# Minibinder variants against a DUF433 domain-containing protein

The target was a DUF433 domain-containing protein from Chloroflexota.

Target sequence: MLASPIAIDIPLRQDPSGKIRVGGTRVLLELVIHAFQSGETAEGIVDSYPSLSLADVYAVLAYYLNHRAEIDTYVQQADAAVERIQQETEAAYPPKTLALRARLRALRNNSPRSTS

Starting binder sequence: SKEEFRKYFEAVIKEISLLWEYYQVNSKKILSVIEEAEKQAEKIKGKNPKLYKEAKEKLEKLRKEVLQ

Modelled complex:
């Protein structure tokens, strides 16, 4: 029988720009939530983002399950911001393809976050 | 034109930042594209030193974030 309750800190840190990251890593909260929503296990999430600890992933997912509406709103807003930047950058590029632009797109398409 | 170059470099810098922050591309690959962007910025140093300085400062900020 425990003499006092066990408390576990939720490993989420928000920077001044409002971005929320997991533990001591640079991994964004929305990336973990997206992987979970796509059916990945906590172990699969660590495989995708090896800087994460498994304990932190489980703690974040437990927190998410208790705060779904709040976290879903945050994730939706974060995704919309990325989409807006991508639309703005596409409009800013000249019509012909440049080698650097092509390289940047290839890196995006081969990243852990890219869709398939 | 100068405005076309400004828009291009601003887009490149924003896209590198997304690759690092959102797409989680590894630091070696990010540093490599930063170097390539710096080489492109060098081409305009004589024609547009203000734009060169702005691009260089933003690329150095990204480099420091990646290396920390």
């Amino acid at each position: 029988m425990l003499a006092s309750p066990i408390a576990i800190d939720i490993p989420l840190r928000q920077d001044p720009s409002g971005k929320i990251r997991v533990g001591g890593t640079r991994v964004l909260l929305e990336l973990v939530i997206h992987a979970f929503q796509s059916g990945e296990t906590a172990e699969g999430i660590v495989d995708s983002y090896p800087s994460l600890s498994l304990a932190d992933v489980y703690a974040v997912l437990a927190y998410y399950l208790n705060h779904r509406a709040e976290i879903d709103t945050y994730v939706q807003q974060a995704d919309a911001a990325v989409e807006r930047i991508q639309q703005e950058t596409e409009a800013a590029y000249p019509p012909k393809t440049l080698a650097l632009r092509a390289r940047l797109r290839a890196l995006r398409n081969n990243s852990p976050r890219s869709t398939s | 034109s100068k405005e076309e170059f400004r828009k291009y470099f601003e887009a490149v810098i924003k896209e590198i930042s997304l690759l690092w922050e959102y797409y989680q591309v590894n630091s070696k690959k990010i540093l490599s594209v930063i170097e390539e962007a710096e080489k492109q910025a060098e081409k305009i140093k004589g024609k547009n030193p203000k734009l060169y300085k702005e691009a260089k400062e933003k690329l150095e900020k990204l480099r420091k974030e990646v290396l920390q």

All structures and effects on binding were computed, not measured.

## 1. A11N

The A11N swap was strongly disfavored by the calculation. In the binder's first helix, A11 had rested against target T89, whereas the variant could not be placed reliably on the target. A larger, polar side chain may not have fitted there.

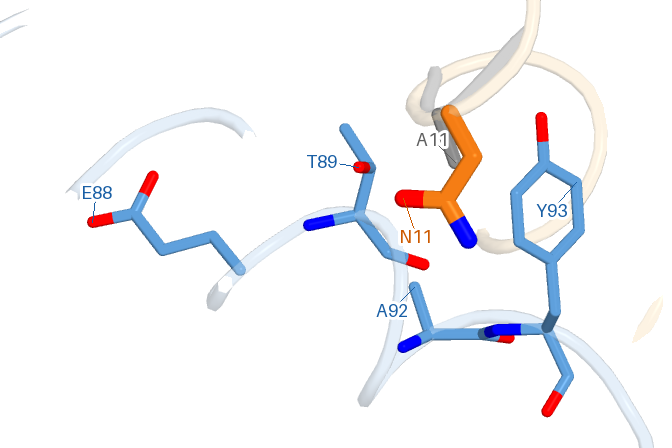
A11N overlaid on the earlier pose, with the old side chain gray, the new one orange, and target E88, T89, A92 and Y93 blue. Only one of the repeated predictions is pictured each time, with dashes for its possible hydrogen bonds; some don't hold up in repeat predictions, and the text doesn't count them.

## 2. Q24F

Predicted binding was stronger with Q24F, which became the best design so far. In the binder's loop, Q24 had touched target L31 and hydrogen-bonded to the backbone of target R26. Phenylalanine gave up that bond but lay against target L31 and Y49. Covering this hydrophobic patch apparently outweighed losing both the bond and a salt bridge from binder K14 to target E88.

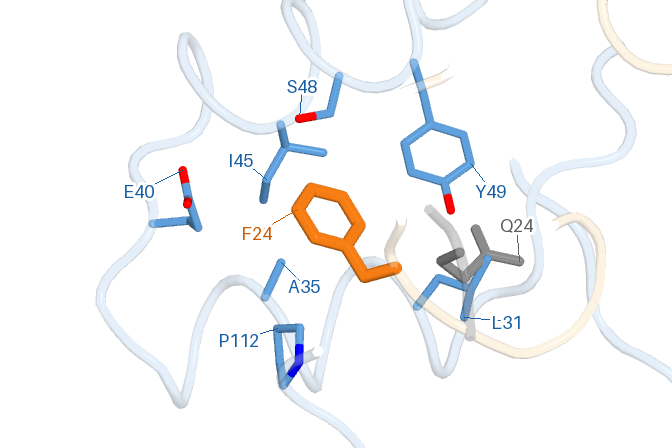
Q24F near target L31 and Y49, with the old binder overlaid on the new pose.

## 3. K29L

K29L, in the binder's second helix, ranked lower and was dropped. Leucine kept lysine's contact with target L107 and added P112. The binder's loop also gained contacts, while binder Y23 lost its packing against target R113. The added hydrophobic contact brought no net benefit.

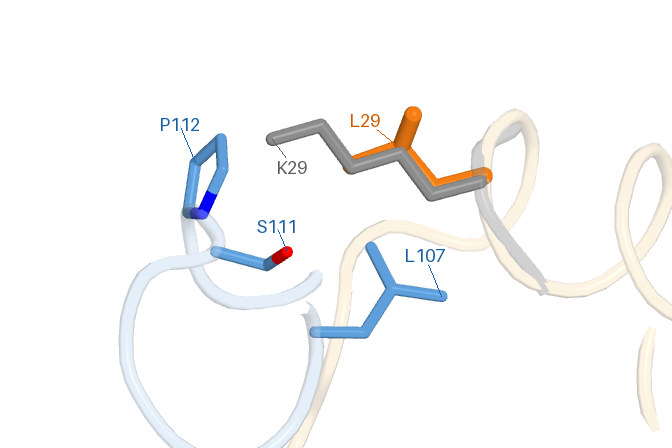
K29L beside target L107, S111 and P112, with the old binder overlaid on the new pose.

## 4. K29D

K29D improved predicted binding and was carried forward. Like lysine, aspartate touched target L107, and binder Y23 gained packing against target Q86. A negative charge may have suited this arginine-rich stretch of the target, although no new salt bridge appeared.

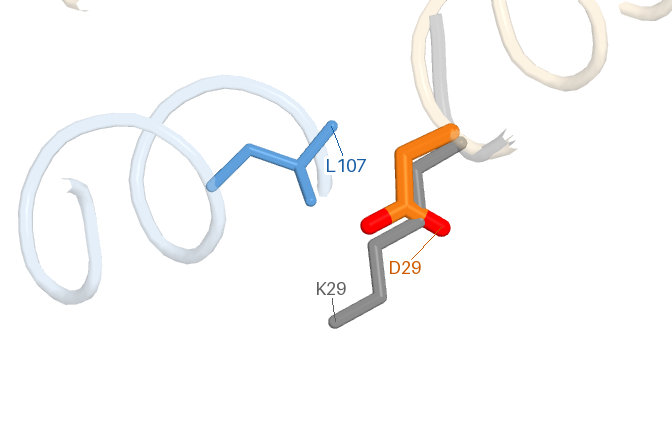
K29D beside target L107, with the old binder overlaid on the new pose.

## 5. E21F

With E21F, predicted binding was much weaker. This first-helix glutamate had formed a salt bridge with target R21, against which phenylalanine could only pack. Losing the charge pair probably cost more than a new contact between binder Y22 and target L28 returned.

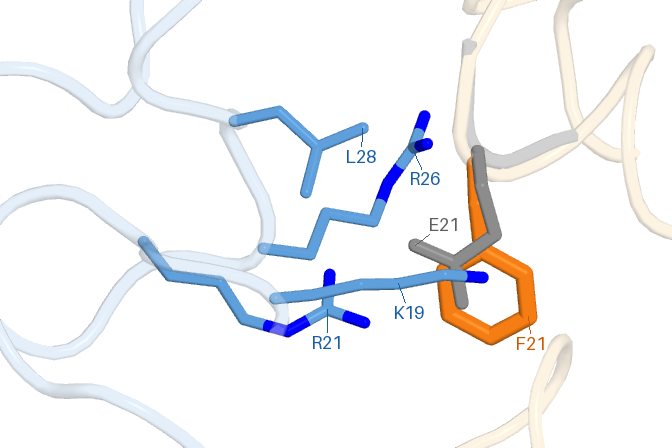
E21F among target K19, R21, R26 and L28.

## 6. A11V

The A11V variant ranked lower than the best design so far. Valine retained target T89 and reached Y93, and binder K7 and E15 picked up contacts too. Together with A11N, this suggested that the helix needed a very small side chain here.

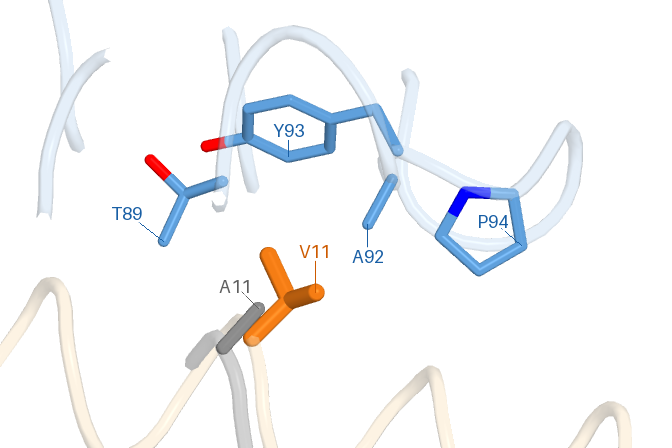
A11V with target T89, A92, Y93 and P94.

## 7. F24M

Predicted binding was reduced by F24M. In the best design so far, binder F24 met target R26, V27, L31 and Y49, and methionine kept all but V27. Salt bridges gained elsewhere did not compensate, perhaps because a flexible chain covered the patch less well than a flat ring.

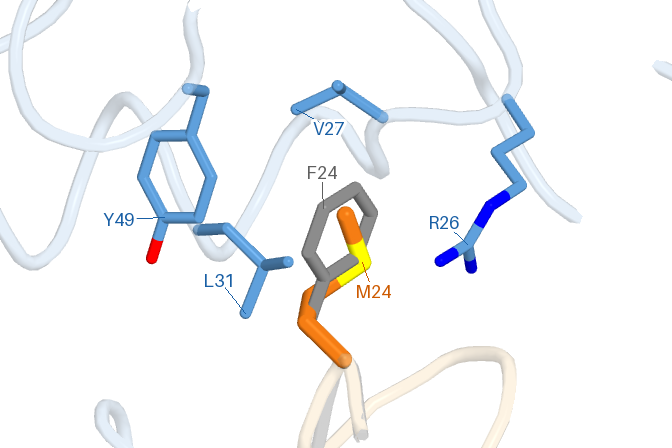
F24M against target R26, V27, L31 and Y49.

## 8. Y22W, F24S and V33Q

Combining Y22W, F24S and V33Q gave a variant that ranked far lower. No dependable binding arrangement emerged. The swaps removed the binder's Y22 hydroxyl, its F24 ring and the small hydrophobic V33, which had faced target R103, L104 and L107. Their separate costs could not be told apart.

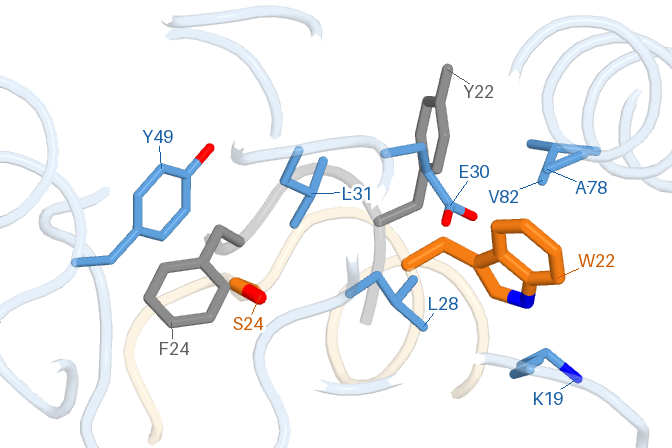
Y22W and F24S with target residues including L28, E30, L31, Y49 and V82.

## 9. F24E

The calculation disfavored F24E. Glutamate still touched target V27 and L31 but no longer R26 or Y49, and binder Y22 lost its hydrogen bond to target D79 as its contacts shifted. As with methionine, the loop seemed to miss the ring, and a charge was probably a poor match for this largely nonpolar surface.

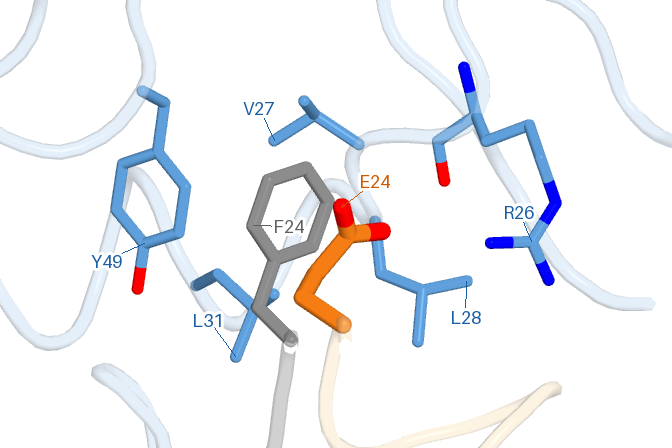
F24E facing target R26, V27, L28, L31 and Y49.

## 10. V12L, S27K and Q40E

Together, V12L, S27K and Q40E were favored by the calculation, and all three were kept. In the first helix, L12 met target Y93 and L100, as valine had. In the second, position 27 made no lasting target contact before or after, and position 40 still only grazed target T97 and L100. The contacts did not explain the gain, and no single swap could be credited.

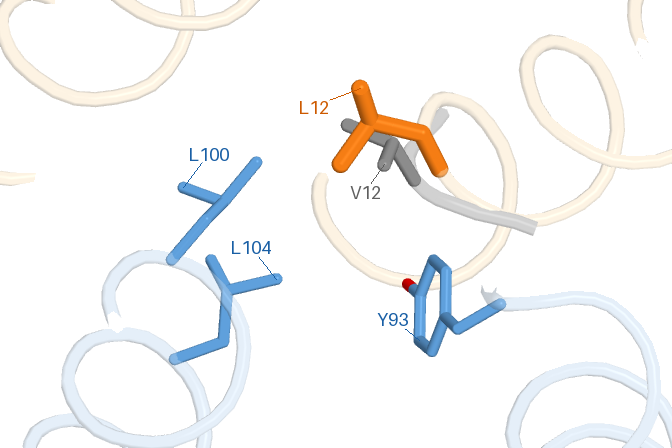
V12L beside target Y93, L100 and L104.

## 11. Y22L

Y22L sharply reduced predicted binding. Near the end of the first helix, tyrosine had lain against target E30, V82 and R113 and hydrogen-bonded to D79 and R113. Leucine kept the packing and added target L28 but made neither bond, and binder Y23 lost its backbone pairing with target R113. Hydrophobic contact alone appeared insufficient here.

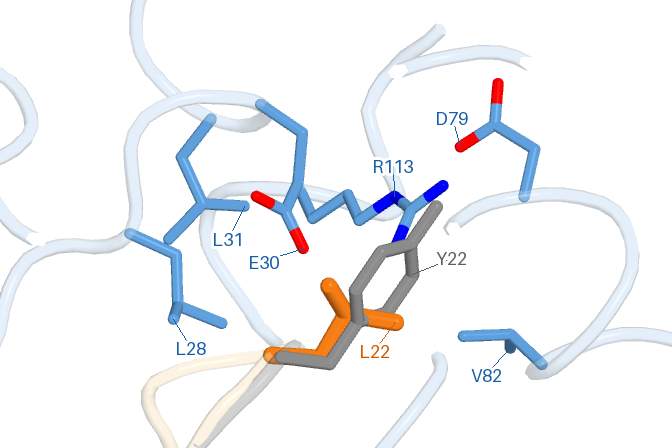
Y22L among target L28, E30, D79, V82 and R113.

## 12. V33A

Predicted binding was weaker after the V33A swap. From the second helix, valine had pressed against target R103 and L104, while alanine scarcely reached L104. The shorter side chain probably left a gap between the helices of binder and target.

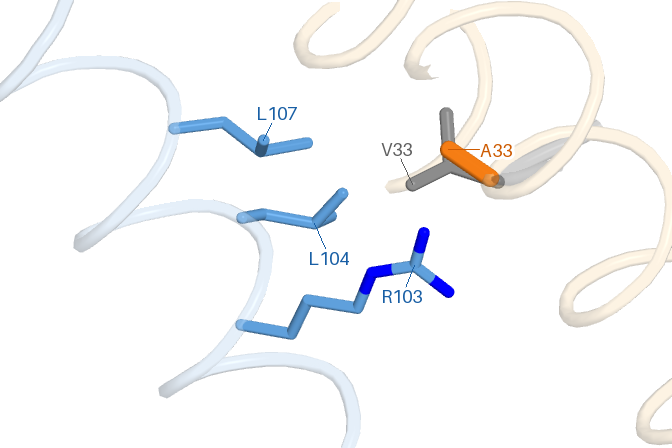
V33A opposite target R103, L104 and L107.

## 13. L18S, V25I and E36L

The variant carrying L18S, V25I and E36L was heavily disfavored by the calculation. Binder S18 only brushed target V82 and I85, where leucine had packed, and L36 kept target L100 but exchanged a salt bridge with R103 for simple contact. In the loop, I25 retained target L107 and added S111 and a backbone hydrogen bond to R26. Binder Y22 also lost its bond to target D79. The losses at 18 and 36 were plausible causes, but neither swap was tested alone.

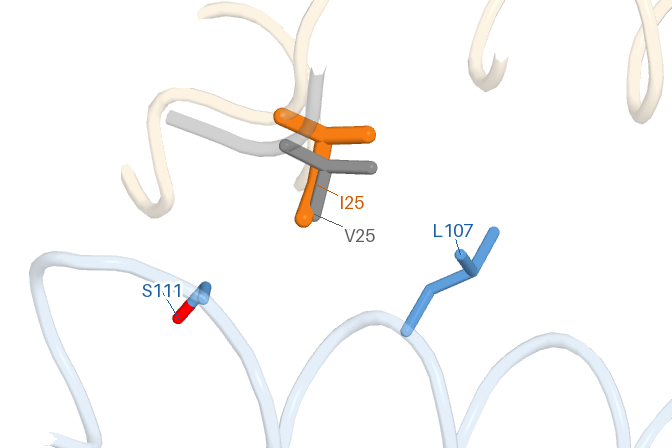
V25I next to target L107 and S111.

## 14. L19W

L19W ranked far lower than the best design so far. The first-helix leucine had nestled against target L104, L107 and R108, and tryptophan lost L107. Binder L12 also parted from target Y93, and binder Y23 lost its backbone bond with target R113, suggesting that the bulky ring disturbed the wider fit.

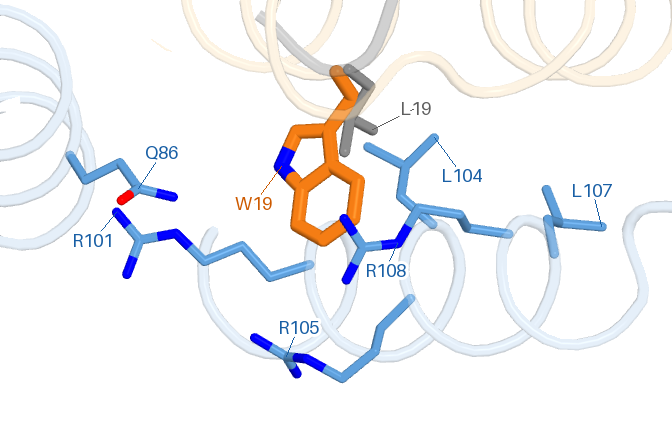
L19W with target residues including Q86, L104, L107 and R108.

## 15. F5D

F5D left predicted binding essentially unchanged and was not kept. Neither residue, early in the first helix, held a persistent contact with the target. Binder L12 lost touch with target Y93 at no evident cost.

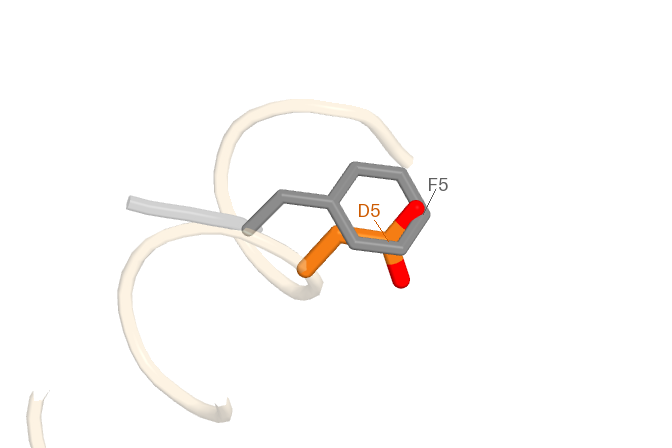
F5D, with no target residue near enough to be drawn.

## 16. Y22T

With Y22T, predicted binding was weaker. Threonine still touched target V82 and R113 but lost E30 and the hydrogen bonds to D79 and R113. Its hydroxyl presumably lacked tyrosine's reach. The contacts did not clearly explain why the penalty was milder than with leucine.

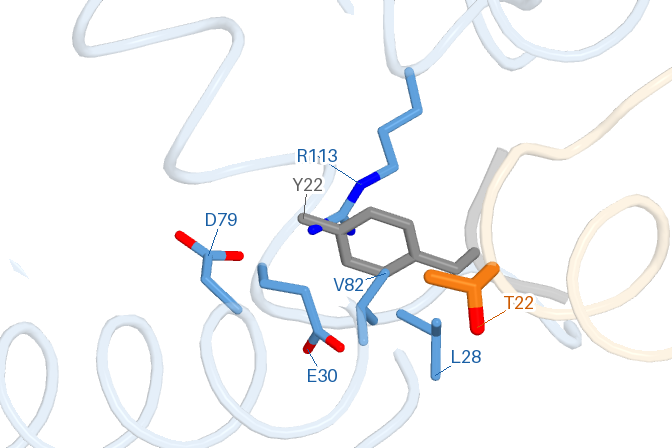
Y22T among target L28, E30, D79, V82 and R113.

## The final design and what the predictions favored

The best design overall was variant 10, carrying V12L, Q24F, S27K, K29D and Q40E. It ranked far higher than the start, and its interface was predicted with confidence.

Final binder sequence: SKEEFRKYFEALIKEISLLWEYYFVNKKDILSVIEEAEKEAEKIKGKNPKLYKEAKEKLEKLRKEVLQ

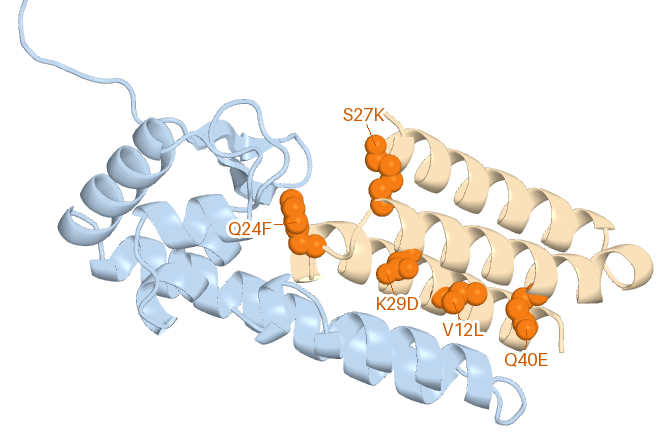
The final complex, with the target pale blue, the binder pale orange, and side chains that differ from the start as orange spheres.

The binder's first helix carried most of the interface. There the predictions favored a small alanine at 11 against target T89, leucine at 19 against target L104 and L107, glutamate at 21 paired with target R21, and tyrosine at 22 bonding to target D79 and R113. Binder L12 and L18 supplied hydrophobic packing but were changed only in combinations. Binder Y8, K14, E15, W20 and Y23 also made contacts and were never varied.

In the loop, the calculation preferred an aromatic ring at 24 over target L31 and Y49. In the second helix, it preferred aspartate at 29 to lysine or leucine, and valine at 33 to alanine, while binder S32 and E36 made polar contacts with target R103.

The predictions argued against extra bulk at 11 or 19, less bulk at 33, removing the ring at 24, and trading the polar bonds at 21 or 22 for packing alone. Additional contacts did not by themselves mean stronger predicted binding.